Side-chain changes in a minibinder against a staphylococcal sporulation control protein

The binder covered an exposed β-strand of the target, a sporulation control protein from Staphylococcus, along with parts of a neighbouring strand and nearby loops. This surface offered backbone groups for strand pairing, flanked by a mixture of hydrophobic, polar and charged side chains. All structures and outcomes described here were computed, and none was tested by experiment.

Target sequence: MLDKILTSLKVGELTVDTRLEKADFKADETVSGKVILKGGNEDEEVSRIRLTLLEPKEGSNENKDFDESDKVLQMYEIKSEQVVEKAQTVEKPFEFRLANFDLDKDTNALVLRTHITIGDGKDSEDEAEIRIQ

Starting sequence of the 72-residue binder: SEEETAQKIFDKFEKQVKELPGDDAILTGQKAIYNPKEGDYRFFQWFKLPNGDEITDMNLVPLTEFDKVAAQ

Structure prediction before any mutation:
Amino acid sequence: MLDKILTSLKVGELTVDTRLEKADFKADETVSGKVILKGGNEDEEVSRIRLTLLEPKEGSNENKDFDESDKVLQMYEIKSEQVVEKAQTVEKPFEFRLANFDLDKDTNALVLRTHITIGDGKDSEDEAEIRIQ
Amino acid sequence: SEEETAQKIFDKFEKQVKELPGDDAILTGQKAIYNPKEGDYRFFQWFKLPNGDEITDMNLVPLTEFDKVAAQ
Repeated sequence: MLDKILTSLKVGELTVDTRLEKADFKADETVSGKVILKGGNEDEEVSRIRLTLLEPKEGSNENKDFDESDKVLQMYEIKSEQVVEKAQTVEKPFEFRLANFDLDKDTNALVLRTHITIGDGKDSEDEAEIRIQ
Repeated sequence: SEEETAQKIFDKFEKQVKELPGDDAILTGQKAIYNPKEGDYRFFQWFKLPNGDEITDMNLVPLTEFDKVAAQ
């Protein structure tokens, strides 16, 4: 029987995954997690890692492509010359203090967007939901 | 004036924001900037790490804690 690649649909590409310590948080908690970079078939330079914490707004501007309806609460950007070697895993921890924000009283979830820049402008993006009780 | 408003926000918010991205990070600058499109203030801090990494940390400044005259 020939073994197959079971989970990867993008052979040879560096991937990003953002993981939170838990899925649900109280409004006065610290949200902790990590960005996980997994190398592909070649060494790749990750020149930028940007974490953006967003408060979604329901239905206020659904007919536009811009993210202007979502409120940016915090942006954390690392510009580096980080090389992720072939098959290497690199982890970058992060935290956000929810008590720092004046959230809408109806807000029950936030979006954490992770955007990385690879090489001369190739991008990879991941999003995670942060539920607030 | 906008310069006076930004300075007041900076002075007040500075007491609330004192996080460093790591023990060795060096704060290289900070600034509160009014965003007229969203009607809010954004507090930027820039850091440099010993390994050459450069960090930009931007936090939304709550208008409820600052003079709303600057939001016009």

In the starting model, the binder's third strand paired with the target, the backbones of binder E54, T56, M58 and L60 hydrogen bonding to those of target K79, E77, M75 and L73, respectively. From the binder's first helix, P21 lay against target Y76 and E19 formed a salt bridge with target R97. Each candidate was made by changing the best binder so far, called the template, and was compared with it.

1. D57L/L63K was predicted to boost binding, and this candidate became the template. On the third strand, D57 had hydrogen bonded to target Q74 and rested against target Y76. Leucine kept only the contact with Y76, whose ring may be a better neighbour for a nonpolar group than for a carboxylate. Position 63, in the second helix, made no lasting target contact in either form. The binder also shifted on the target, and neither change could be credited alone.

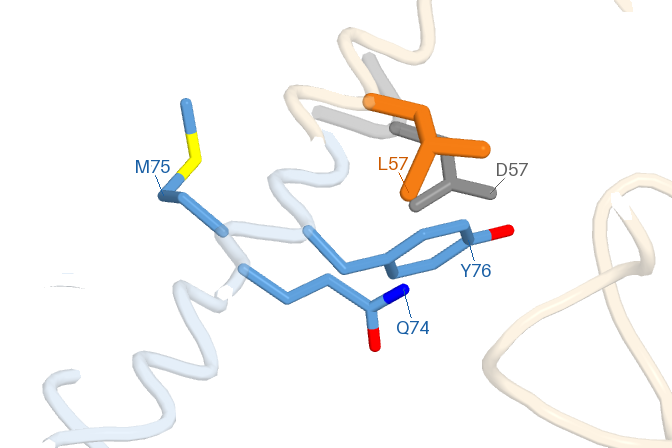
D57L is shown beside target Q74, M75 and Y76, with the old side chain gray, the new one orange and the target's residues blue. The close-ups each come from a single predicted structure, whose polar contacts are dashed; the text counts only contacts that most of the models share.

2. With E14Q/K18R/T56S, the modelled interaction got weaker. Serine 56 preserved the backbone bond to target E77 but, lacking threonine's methyl group, no longer lay against target M75. In the first helix, arginine 18 lost the lysine's contact with target E95, while position 14 remained off the interface. Binder L60 also lost touch with target K71, so reduced packing was a plausible cause.

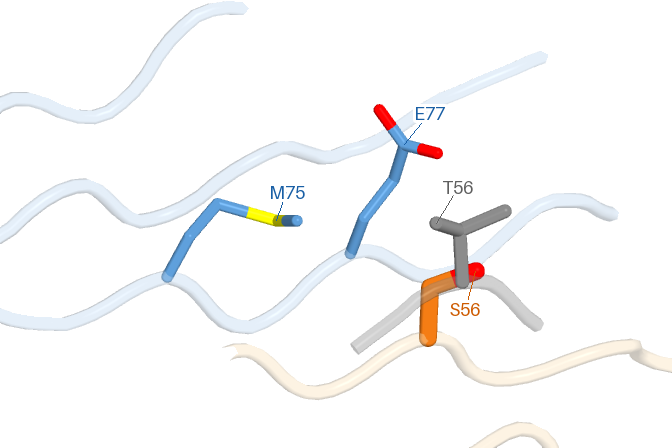
T56S is shown with target M75 and E77.

3. P62D left the ranking essentially unchanged, and the template was kept. The proline, late in the third strand, had rested against target D102. Aspartate put a negative charge near that acidic residue, but the expected repulsion carried no evident cost.

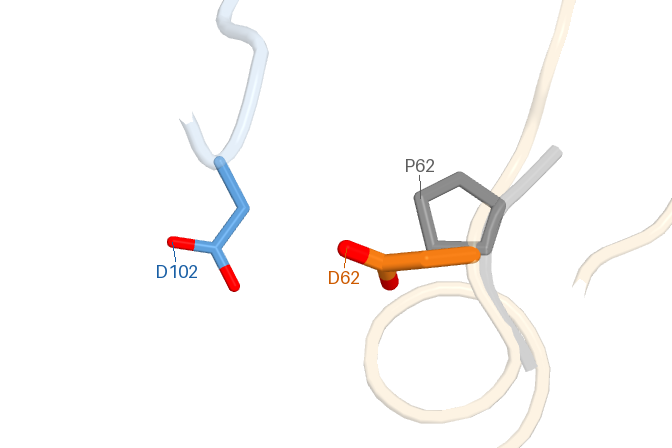
P62D is shown next to target D102.

4. The predicted effect of K18R/E54F was neutral, and neither change was retained. Phenylalanine 54 made the same backbone bond to target K79 as glutamate had, and its ring found no partner. Arginine 18 again gave up the contact with target E95, suggesting that this loss alone had not accounted for candidate 2.

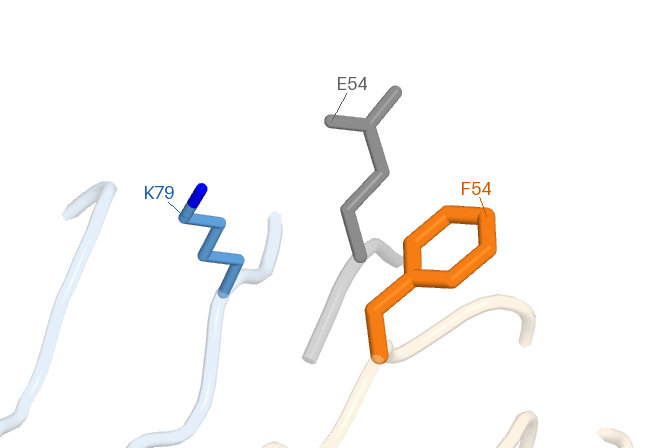
E54F is shown with target K79.

5. Q16N ranked about level with the template and was set aside. In the first helix, glutamine had only grazed target Q74, and the shorter asparagine only grazed target R97. One marginal contact had replaced another.

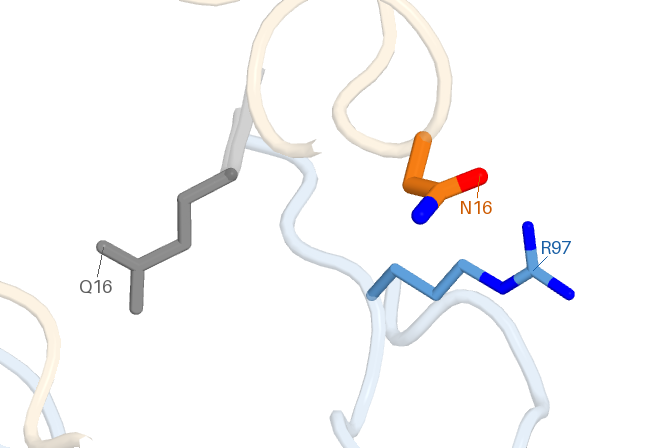
Q16N is shown near target R97, with the old binder laid onto the new pose.

6. E14R/E19D/M58A was predicted to diminish binding. Alanine 58 retained both the backbone bond and the contact with target M75, although it offered much less nonpolar surface than methionine. Binder E19 had just brushed target P93, whereas aspartate sat close to the like charge of target E95. Position 14 still had no stable partner. Either the smaller side chain at 58 or repulsion at 19 could have been responsible.

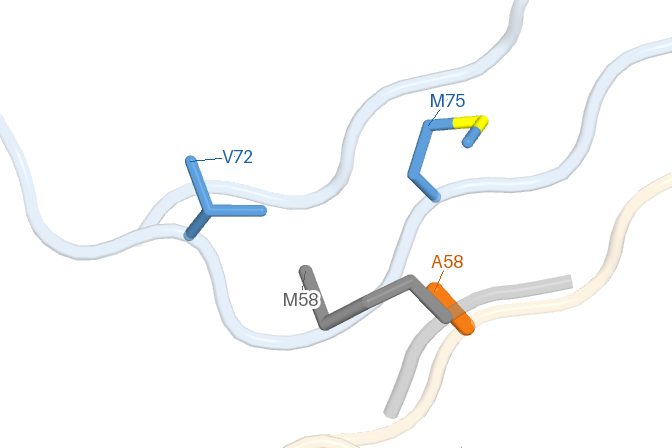
M58A is shown with target V72 and M75.

7. The single change L60F ranked lower. Leucine had fitted against target K71 and L73, while phenylalanine lay against target V72 and L73, with the backbone bond to L73 intact. A new contact between binder P21 and target F94 did not compensate. The rigid, bulkier ring probably suited this part of the paired strands less well than leucine.

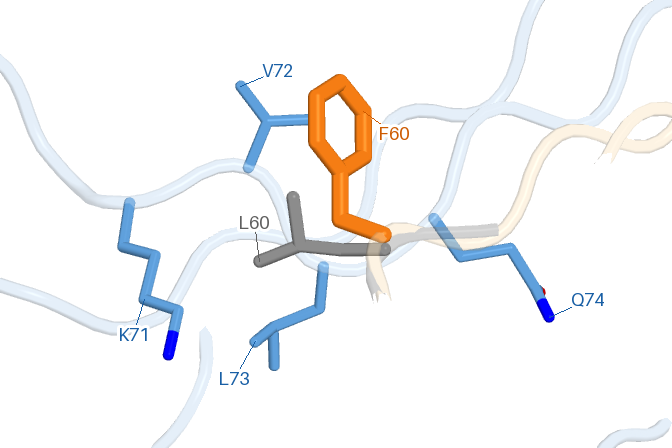
L60F is shown among target K71, V72, L73 and Q74.

8. K37Y/E54Y made no appreciable difference to predicted binding and was not carried forward. Loop position 37 had no persistent target contact before or after, and tyrosine 54 maintained the backbone bond to target K79. As in candidate 4, position 54 appeared to contribute through its main chain.

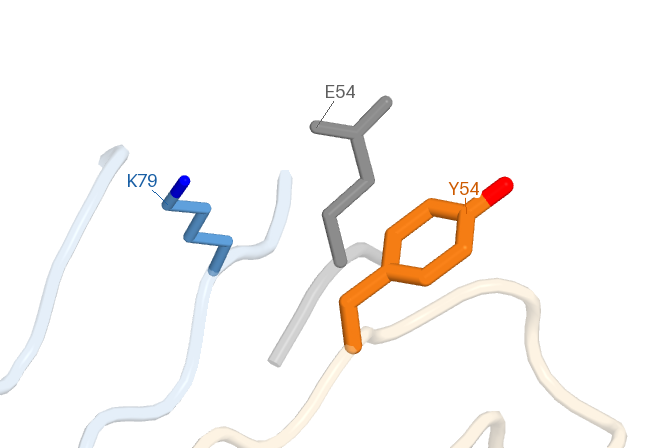
E54Y is shown with target K79.

9. For E54L/N59G/L60I, the predicted effect was negative. Leucine 54 kept the backbone bond to target K79, but glycine 59 lost the asparagine's hydrogen bond to target Q74 and scarcely reached target L73. Isoleucine 60 only skimmed target V72 and L73, losing leucine's close fit and its backbone bond to L73. Binder P62 also parted from target D102. A flexible glycine beside a β-branched residue may have loosened this end of the pairing.

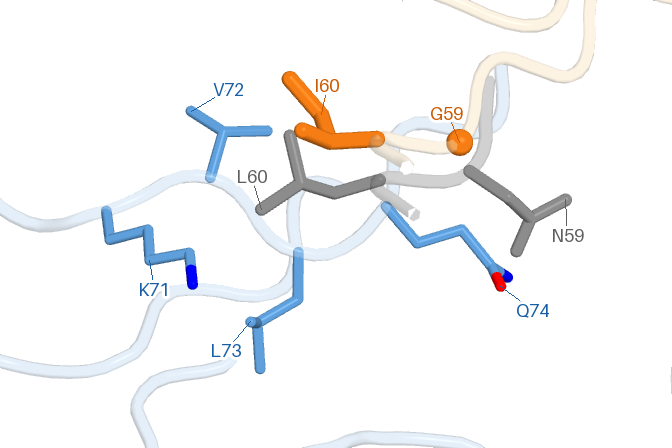
L60I and N59G are shown with target K71, V72, L73 and Q74.

10. E14D/D53Y/N59D was predicted to weaken binding. Tyrosine 53, early in the third strand, kept the aspartate's contacts with target I78 and S80 and also reached target E81. Aspartate 59 still hydrogen bonded to target Q74, and position 14 stayed clear of the interface. These contacts did not explain the decline.

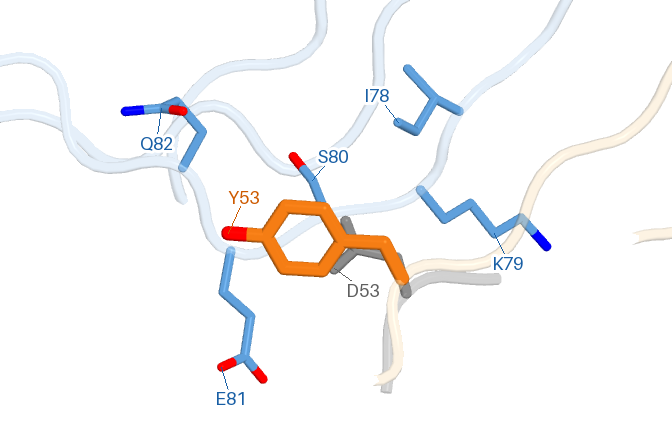
D53Y is shown beside the target segment from I78 to Q82.

11. With F44Y, the modelled interaction got stronger, giving a new template. Neither ring made a steady target contact from this position in the second strand, but the binder settled differently on the target. The added hydroxyl presumably acted indirectly, by a route the contacts did not reveal.

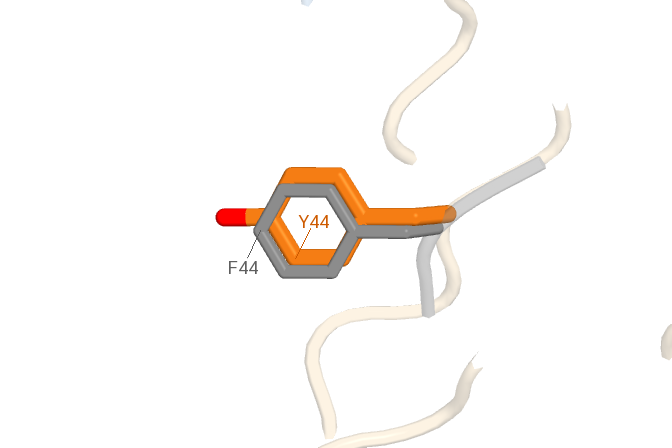
F44Y is shown with no target residue close enough to be drawn.

12. L57V/N59S/L60F ranked far lower. Valine 57 kept the contact with target Y76 and added target Q74, while serine 59 preserved the hydrogen bond to Q74 and also lay against it. Phenylalanine 60 held its backbone bond but traded side-chain contacts with target K71 and L73 for V72. As the binder shifted, its first helix gained contacts, Q16 hydrogen bonding to target Q74 and L20 meeting target Y76 and F94. However, binder I55, T56 and M58 separated from target Y76, M75 and V72, respectively. Gains along the helix apparently could not offset disturbed packing along the strand.

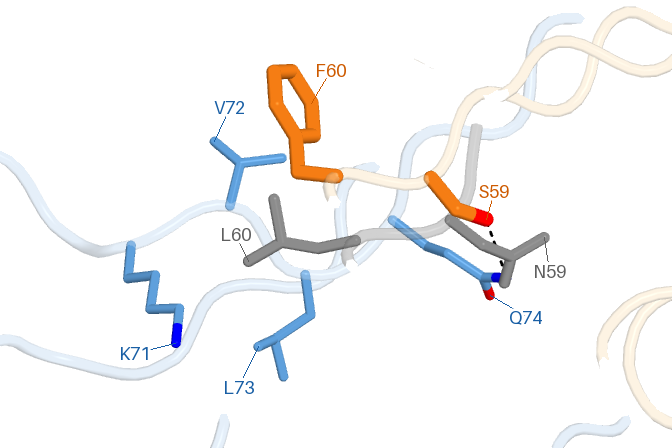
L60F and N59S are shown with target K71, V72, L73 and Q74.

13. D23I/I55H/P62Y had little predicted effect, so the template stood. Histidine 55 kept the isoleucine's contact with target Y76, hydrogen bonded to it and reached target I78. Tyrosine 62 extended the proline's contact with target D102 to F101 and bonded to the D102 backbone. Loop position 23 remained unengaged. Elsewhere, binder P21 met target E95 and binder E38 formed a salt bridge with target K71, while binder D53 left target I78. The added contacts brought no net gain, perhaps because polar groups must shed water to form them.

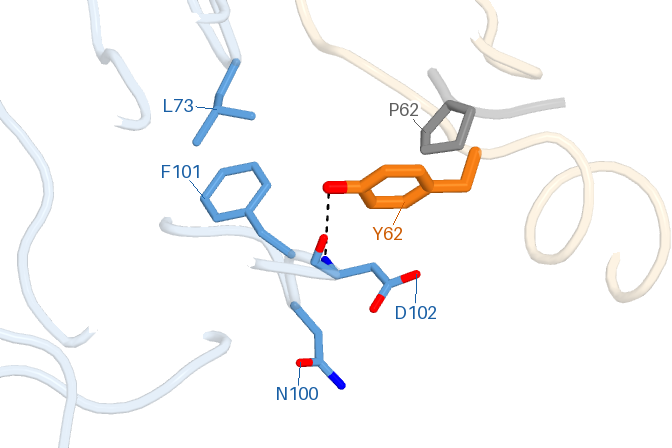
P62Y is shown with target L73, N100, F101 and D102.

14. P21Q/Q45V/D53E was predicted to strengthen binding and was adopted as the template. Proline 21 had by now no stable target contact, whereas glutamine hydrogen bonded to target Y76. Glutamate 53, a methylene longer than aspartate, kept the contacts with target I78 and S80 and formed a salt bridge with target K92. Position 45, in the second strand, stayed off the interface. Binder E19 regained its salt bridge with target R97, and binder L20 and N59 settled against target F96 and Q74, respectively, although binder M58 left target V72. The new polar interactions plausibly helped, but no change was tested alone.

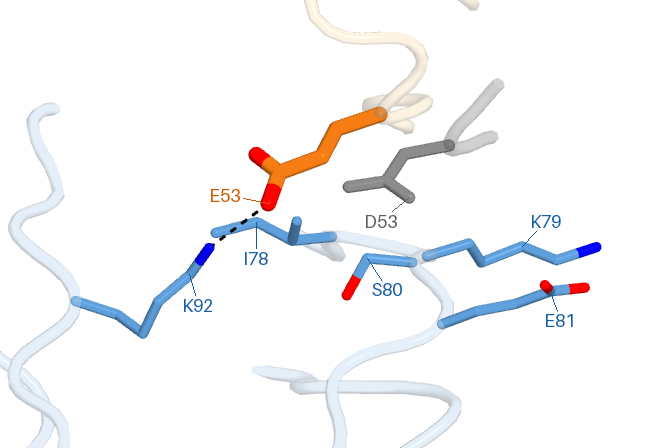
D53E is shown with target I78, K79, S80, E81 and K92.

15. After L20I/L57I, the modelled interaction was about as strong as before, and both leucines were retained. Isoleucine 20, in the first helix, kept contact with target E95 and F96 but lost target T30. Isoleucine 57 rested on target Y76, where leucine had only brushed M75 and Y76, and binder N59 lay less closely against target Q74. These small gains and losses may have cancelled.

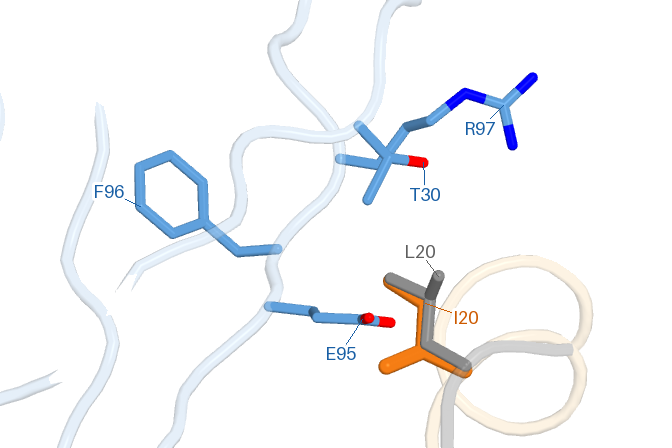
L20I is shown with target T30, E95, F96 and R97.

16. L60Y had a negative predicted effect. Tyrosine preserved leucine's contacts with target K71 and L73 and the backbone bond to L73, and added a hydrogen bond to K71. Binder M58 also regained target V72. The contacts did not account for the result, but together with L60F it suggested that an aromatic ring was poorly accommodated here.

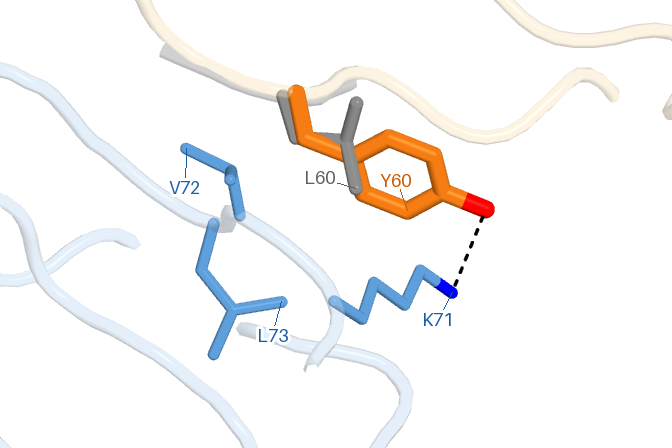
L60Y is shown with target K71, V72 and L73.

17. P62N ranked much the same as the template and was not adopted. Asparagine made only glancing contact with target D102, against which the proline had rested. Like the aspartate and tyrosine variants, it implied that little depended on this side chain.

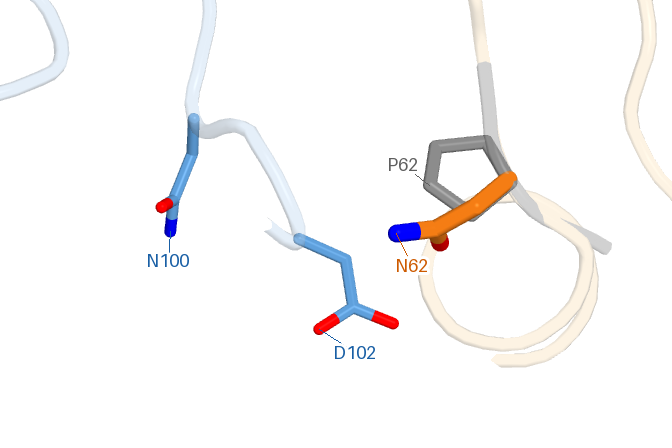
P62N is shown near target N100 and D102.

The best design overall was candidate 14, which carried P21Q/F44Y/Q45V/D53E/D57L/L63K. It ranked far higher than the starting binder, and its interface was predicted with confidence.

Final sequence: SEEETAQKIFDKFEKQVKELQGDDAILTGQKAIYNPKEGDYRFYVWFKLPNGEEITLMNLVPKTEFDKVAAQ

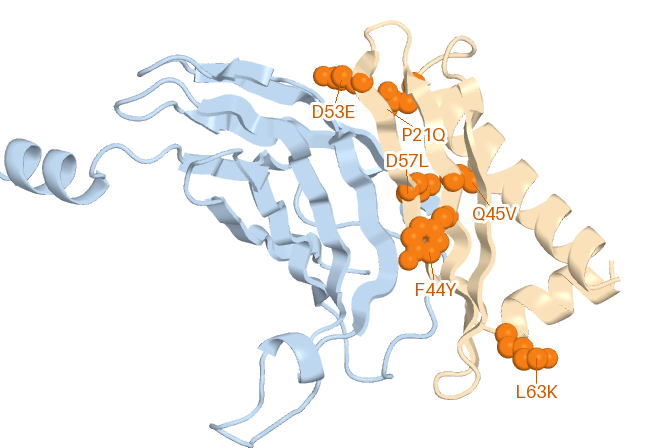
The final complex is shown with the target pale blue, the binder pale orange and the side chains that differ from the start as orange spheres.

Taken together, the predictions favored a binder strand paired through positions 54, 56, 58 and 60 with the target backbone from L73 to K79. The clearest side-chain preference was for leucine at binder position 60, against target K71 and L73. Combined changes gave more tentative support to threonine 56 and methionine 58 against target M75, a neutral amide at 59 for target Q74, and leucine or isoleucine in place of aspartate at 57. Around this core, the favored binder offered glutamate 53 to target K92, glutamine 21 to target Y76, glutamate 19 to target R97 and an aliphatic residue at 20 to target F96. Tyrosine was preferred to phenylalanine at binder position 44 despite making no steady target contact, whereas positions 54 and 62 tolerated varied side chains. The predictions argued against aromatic residues at 60 and, less certainly, against trimming the side chains at 56, 58 and 59 or placing aspartate 19 beside target E95.